User: Here are a target and an antibody Fv designed against it.

Target, a flowering plant FAD synthase, possibly a single domain: MEIDKAIRESDDRRLKTKYNNAINVIQRTLALYSIEEVAFSFNGGKDSTVLLHLLRAGYFLHKGEQSCSNGSLTFPIRTIYFESNSAFPEINSFTYDTASKYVLQLDIIRSDFKSGLEALLNAKPIRAIFLGVRIGDPTAVGQEQFSPSSPGWPPFMRVNPILDWSYRLLINNKLFGFIGF

Starting Fv: VH: DVQLQESGPSLVKPSQTLSLTCSVTGDSSSGDYLSWIRKFPGNRLEYMGYVDFFGFEGYNPSLKSRISITRDTSKNQYYLDLNSVTTEDTATYYCANDRHDYWGQGTLVTVSA VL: DIVLTQSPATLSVTPGNSVSLSCRASQSSEDSLHWYQQKSHESPRLLIKYEDFLESGIPSRFSGSGSGTDFTLSINSVETEDFGMYFCQQNDKSGITFGGGTKLEIK

Where does the Fv sit?

Reply: VH faces a hydrophobic patch around target F82, F113, L117, L131 and F156, and the loop carrying P138 and T139. VL reaches that loop too, along with the helix bearing Y167 and R168. Numbering is sequential along each chain, and binder residues are marked VH or VL; the rest are the target's. None of these binders has been made or tested, so all structures and binding effects are predictions. Each step is compared with the parent sequence, the best design so far.

User: What does VL Y50F do, in CDR-L2?

Reply: The tyrosine packs against Y167, and its backbone hydrogen-bonds to R168. The substitution comes out behind in the prediction. Phenylalanine keeps both contacts, though VL D31 loses its salt bridge to R168. The hydroxyl may suit this polar neighborhood, but the contacts show no direct role for it.

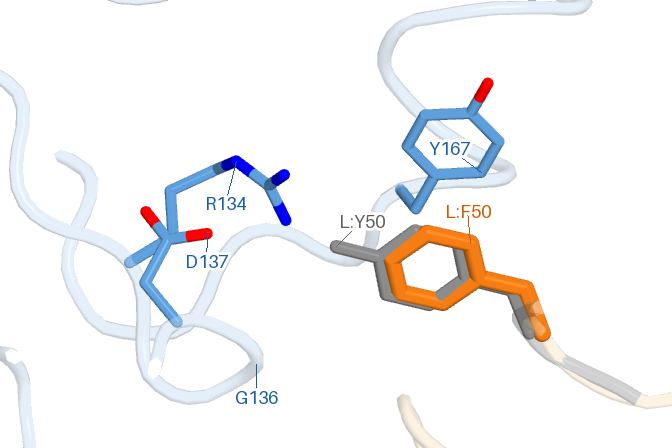
VL Y50F near target R134, G136, D137 and Y167, with the old side chain gray, the new one orange and target residues blue. In every panel, a dashed line is a polar contact in that particular model; the text follows the consensus of the predictions, so the two can differ.

User: And VH H100Y, in CDR-H3?

Reply: The histidine only grazes P138. Predicted binding is about level, and the parent sequence stays. Tyrosine does pack on P138, but VH S28 leaves F88 and the salt bridge from VL D31 to R168 goes, so gains and losses may cancel.

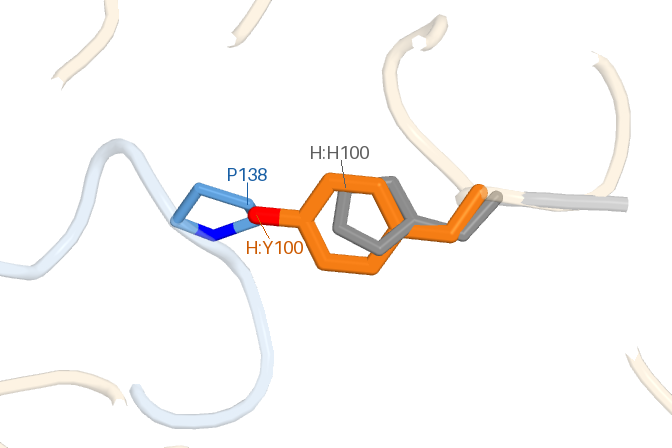
VH H100Y beside target P138.

User: What about VH D27W, in CDR-H1?

Reply: The aspartate brushes S86 and A87. The variant comes out neither ahead nor behind in the prediction and is not kept. Tryptophan lies against A87 and F88 while VH S28 loses F88, which looks like one contact traded for another.

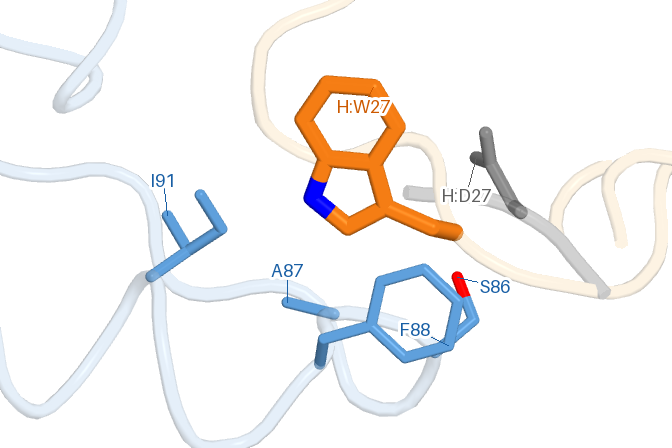
VH D27W with target S86, A87, F88 and I91.

User: How does VL F53V fare?

Reply: This CDR-L2 phenylalanine rests on Y167, R168 and I171. With valine, the Fv is about as good a predicted binder, and the parent sequence stands. Valine hardly reaches Y167, but VL D31 gains hydrogen bonds to the backbone of Y167 and R168, perhaps compensating for the missing ring.

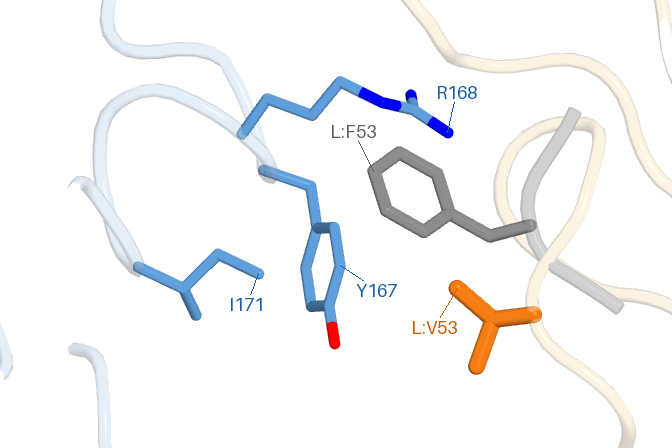
VL F53V with target Y167, R168 and I171.

User: And VH S29D?

Reply: The serine, in CDR-H1, is in faint contact with N43, A87 and I91. The prediction is essentially unchanged, so serine stays. Aspartate only skims F88, apparently finding no partner for its charge. A new salt bridge from VL D31 to R14 brings no evident benefit.

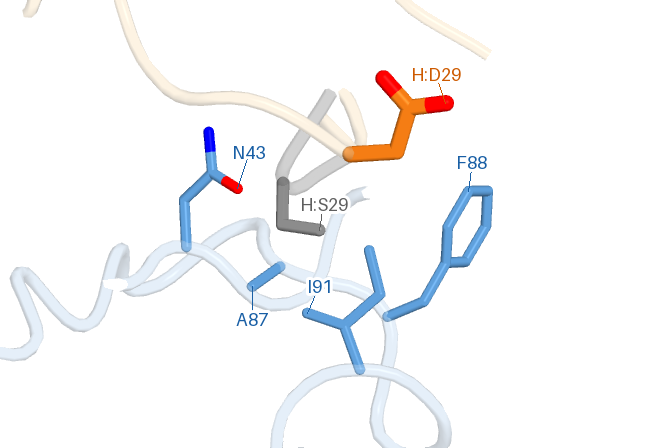
VH S29D with target N43, A87, F88 and I91.

User: What happens with VH F54W, in CDR-H2?

Reply: The phenylalanine sits among F82, L117, L131 and F156, with a backbone hydrogen bond to W153. Tryptophan makes a better predicted binder, which becomes the parent sequence. It gives up F82 and that hydrogen bond, keeps L117, L131 and F156, and reaches S41 and I129. Salt bridges also form from VH D52 to R158 and from VL E30 to R14. The larger ring probably fills the hydrophobic pocket more completely.

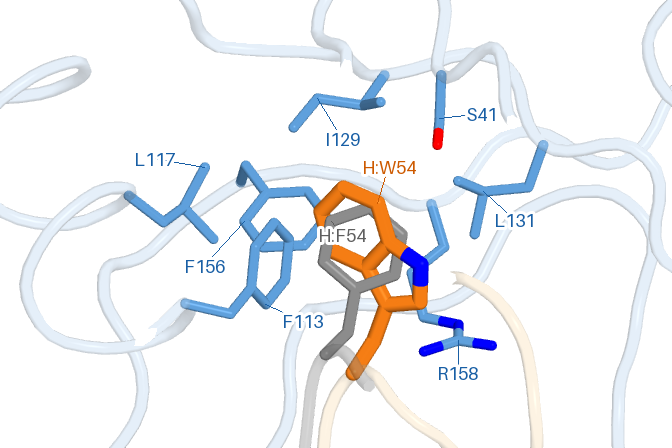
VH F54W with target S41, F113, L117, I129, L131, F156 and R158.

User: What about VH D52N, in the same loop?

Reply: The aspartate now hydrogen-bonds to Q143 and pairs with R158. This step comes out far behind in the prediction. Asparagine loses both interactions and merely brushes T139, and the hydrogen bonds from VH Y50 to V141 and VH G55 to S150 disappear. Since the side chains are similar in size, the negative charge likely helps hold the loop against R158.

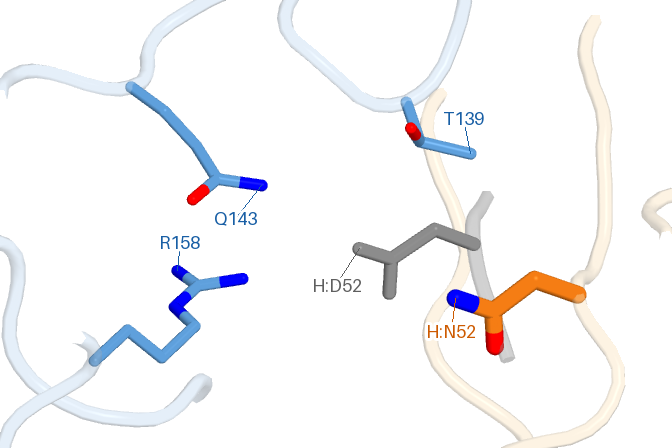
VH D52N with target T139, Q143 and R158.

User: And its neighbor, VH F53H?

Reply: The phenylalanine packs against F82 and F113. The result is a poorer predicted binder. Histidine holds only F113, and VH S30 also loses F82. A smaller, more polar ring seems a worse match for this aromatic surface.

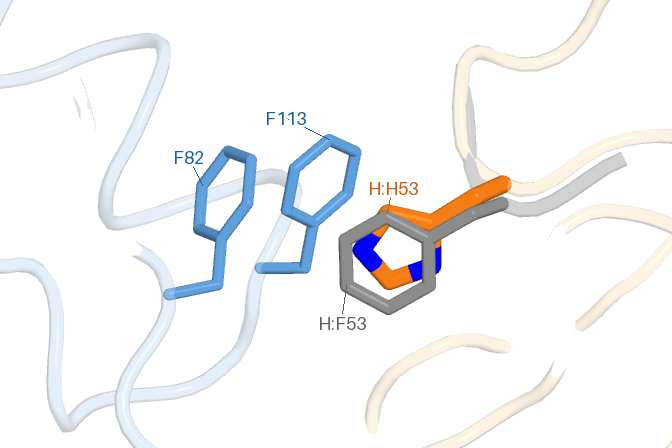
VH F53H with target F82 and F113.

User: What does VH D98G do, in CDR-H3?

Reply: The aspartate has only a glancing contact with P138. The substitution comes out ahead in the prediction and joins VH W54 in the parent sequence. Glycine makes no lasting contact with the target; elsewhere, the VH D27 backbone gains a hydrogen bond to S86 and VH S30 leaves F82. Removing a charge with no target partner, or freeing the loop, might help, but the contacts do not settle why.

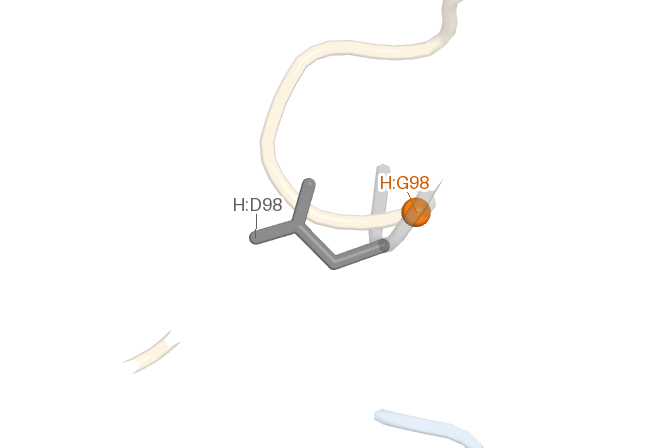
VH D98G, with no target residue close enough to draw.

User: How about VH W54T?

Reply: In the current parent sequence, the tryptophan touches S41, F113, L117, I129, L131 and F156. Threonine falls behind in the prediction. It hydrogen-bonds to R158 through side chain and backbone but loses all that packing. Those polar contacts apparently cannot replace a filled pocket.

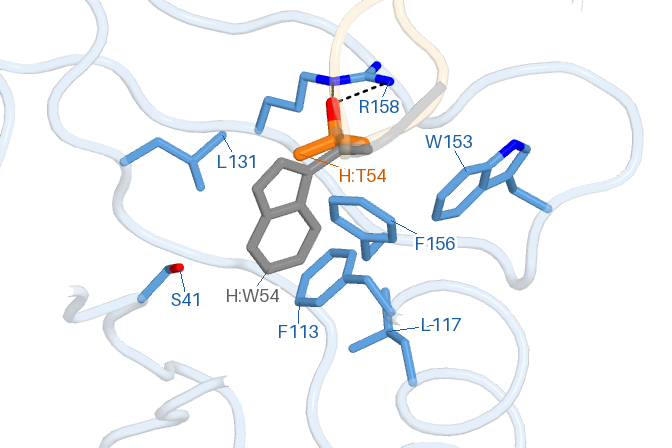
VH W54T with target S41, F113, L117, L131, W153, F156 and R158.

User: And VH F56D, further along CDR-H2?

Reply: The ring lies over G142, Q143 and R158, and the backbone hydrogen-bonds to S150. This variant is a much poorer predicted binder. Aspartate hydrogen-bonds to S150 and even forms a salt bridge with R158, but the ring's packing is gone, as is the bond from VH Y50 to the T139 backbone. With VH D52 already serving R158, a broad nonpolar face is probably worth more here than another acid.

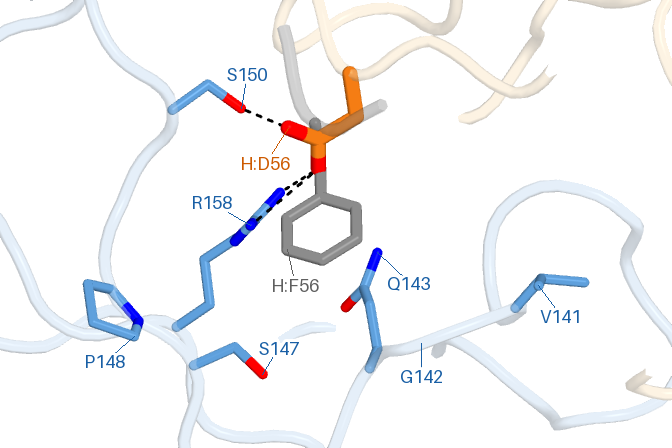
VH F56D with target V141, G142, Q143, S147, P148, S150 and R158.

User: What about VH G55T?

Reply: This CDR-H2 glycine hydrogen-bonds to S150 through its backbone. The prediction puts threonine far behind. It has no stable target contact, and VH Y50 loses its bond to the V141 backbone. The turn may need a backbone shape, or a close fit, that only glycine allows.

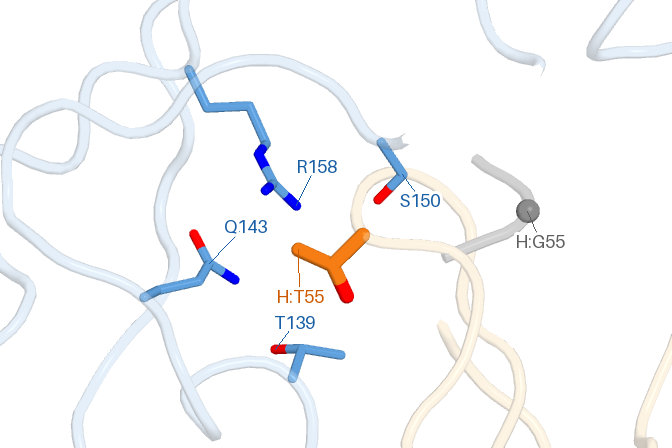
VH G55T with target T139, Q143, S150 and R158, the old binder laid onto the new pose.

User: And VL K49R, in the framework?

Reply: The lysine just reaches Y167. Arginine gives a poorer predicted binder, despite keeping the charge. It makes no persistent target contact, and across the interface VH Y33 loses P138, while the hydrogen bonds from VH D27 to S86 and VH S30 to S41 vanish. The bulkier tip may shift the pose, though the local contacts explain little.

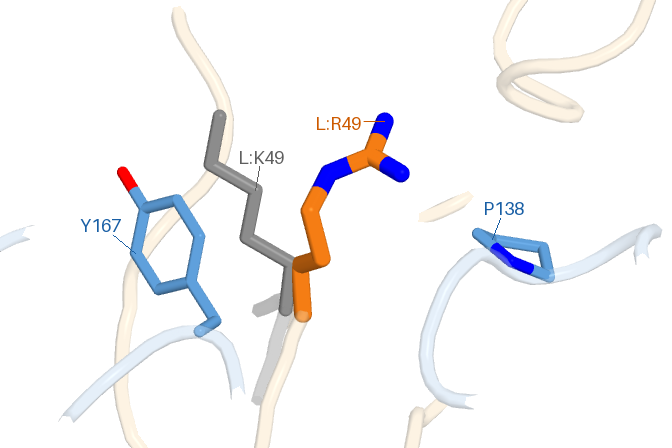
VL K49R with target P138 and Y167.

User: What does VH G31M do, in CDR-H1?

Reply: The glycine lightly touches N43. Methionine comes out behind in the prediction. It finds nothing to settle against, and although VH Y33 gains a hydrogen bond to D137, VH Y50 loses its packing on P138 and the CDR-H1 bonds to S86 and S41 go. The added side chain may disturb the loop without giving anything back.

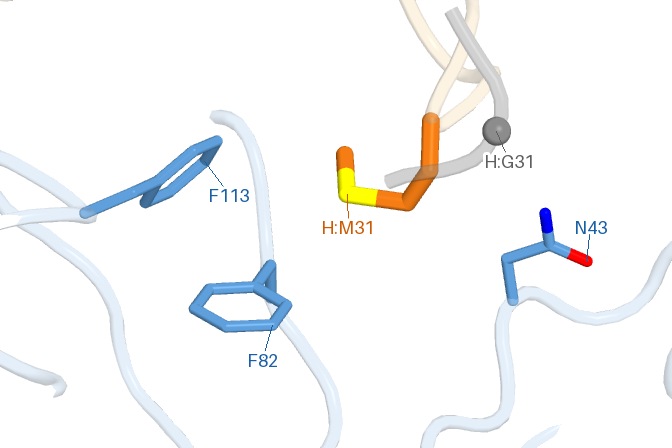
VH G31M with target N43, F82 and F113.

User: What about VH W54F, now that VH G98 is present?

Reply: The tryptophan spans the pocket from S41 and I129 to F113, L117, L131 and F156. Reverting it makes a much poorer predicted binder. Phenylalanine regains F82 and the backbone bond to W153 but loses S41, F113 and I129, which supports the idea that tryptophan's reach matters. Size cannot be the whole explanation, since threonine costs less, perhaps thanks to its bonds with R158.

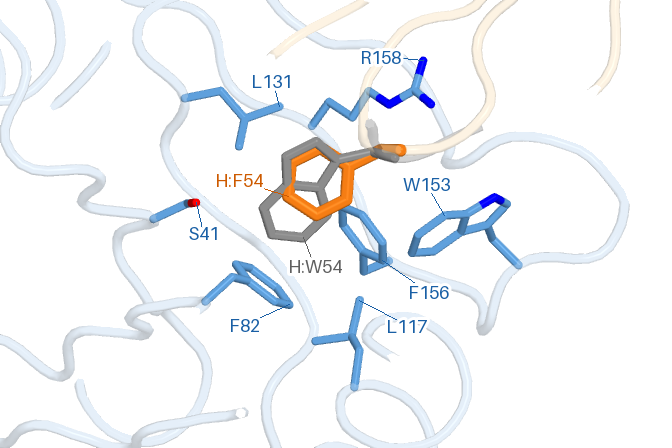
VH W54F with target S41, F82, L117, L131, W153, F156 and R158.

User: And VH G55R?

Reply: Again, the glycine offers its backbone hydrogen bond to S150. In the prediction, arginine comes out far behind. It keeps that bond and packs on W153, but brings its positive charge near K114, and VH D52 loses the salt bridge to R158. Repulsion may contribute, yet neutral threonine also fares badly, so the shared cause is more likely the loss of glycine's compactness or flexibility.

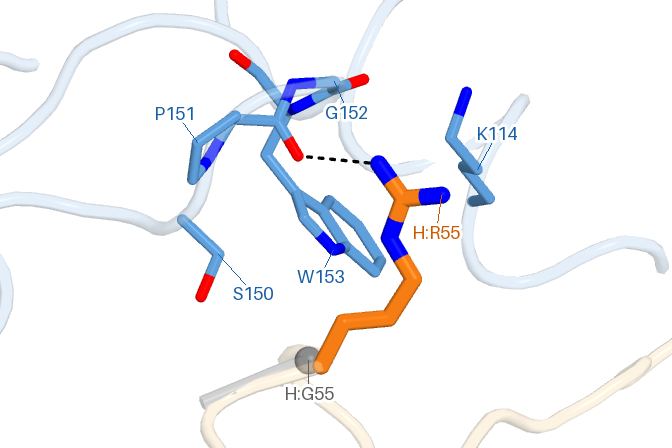
VH G55R with target K114, S150, P151, G152 and W153.

User: Which design is best overall?

Reply: The one carrying VH F54W and VH D98G. It is a far better predicted binder than the starting Fv, and its interface is modelled with confidence.

Its sequence: VH: DVQLQESGPSLVKPSQTLSLTCSVTGDSSSGDYLSWIRKFPGNRLEYMGYVDFWGFEGYNPSLKSRISITRDTSKNQYYLDLNSVTTEDTATYYCANGRHDYWGQGTLVTVSA VL: DIVLTQSPATLSVTPGNSVSLSCRASQSSEDSLHWYQQKSHESPRLLIKYEDFLESGIPSRFSGSGSGTDFTLSINSVETEDFGMYFCQQNDKSGITFGGGTKLEIK

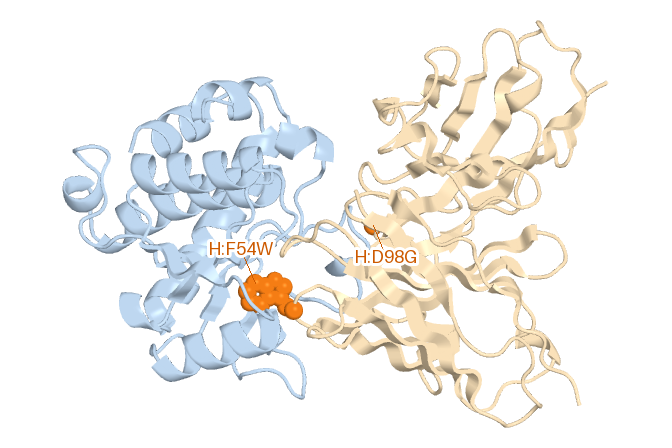
The whole final complex, with the target pale blue, the binder pale orange and side chains that differ from the start as orange spheres.

User: What does this target want from a binder?

Reply: The predictions favor an interface centered on CDR-H2: an acid at VH 52 for R158, phenylalanine at VH 53 against F82 and F113, tryptophan at VH 54 in the pocket lined by L117, I129, L131 and F156, glycine at VH 55, and a ring at VH 56 over G142, Q143 and R158. They also prefer glycine to the alternatives tried at VH 31 and VH 98, tyrosine at VL 50 and lysine at VL 49.

VH Y33, VH Y50 and VL I96 cover P138, while VL D31, VL E51 and VL D52 pair with R168, though no step tests these directly. VH 27, VH 29, VH 100 and VL 53 tolerate the substitutions tried, without a predicted gain. The changes to avoid are neutralizing VH D52, adding a side chain at VH 55, and swapping the CDR-H2 rings for smaller or more polar groups, even when a new hydrogen bond or salt bridge comes in return.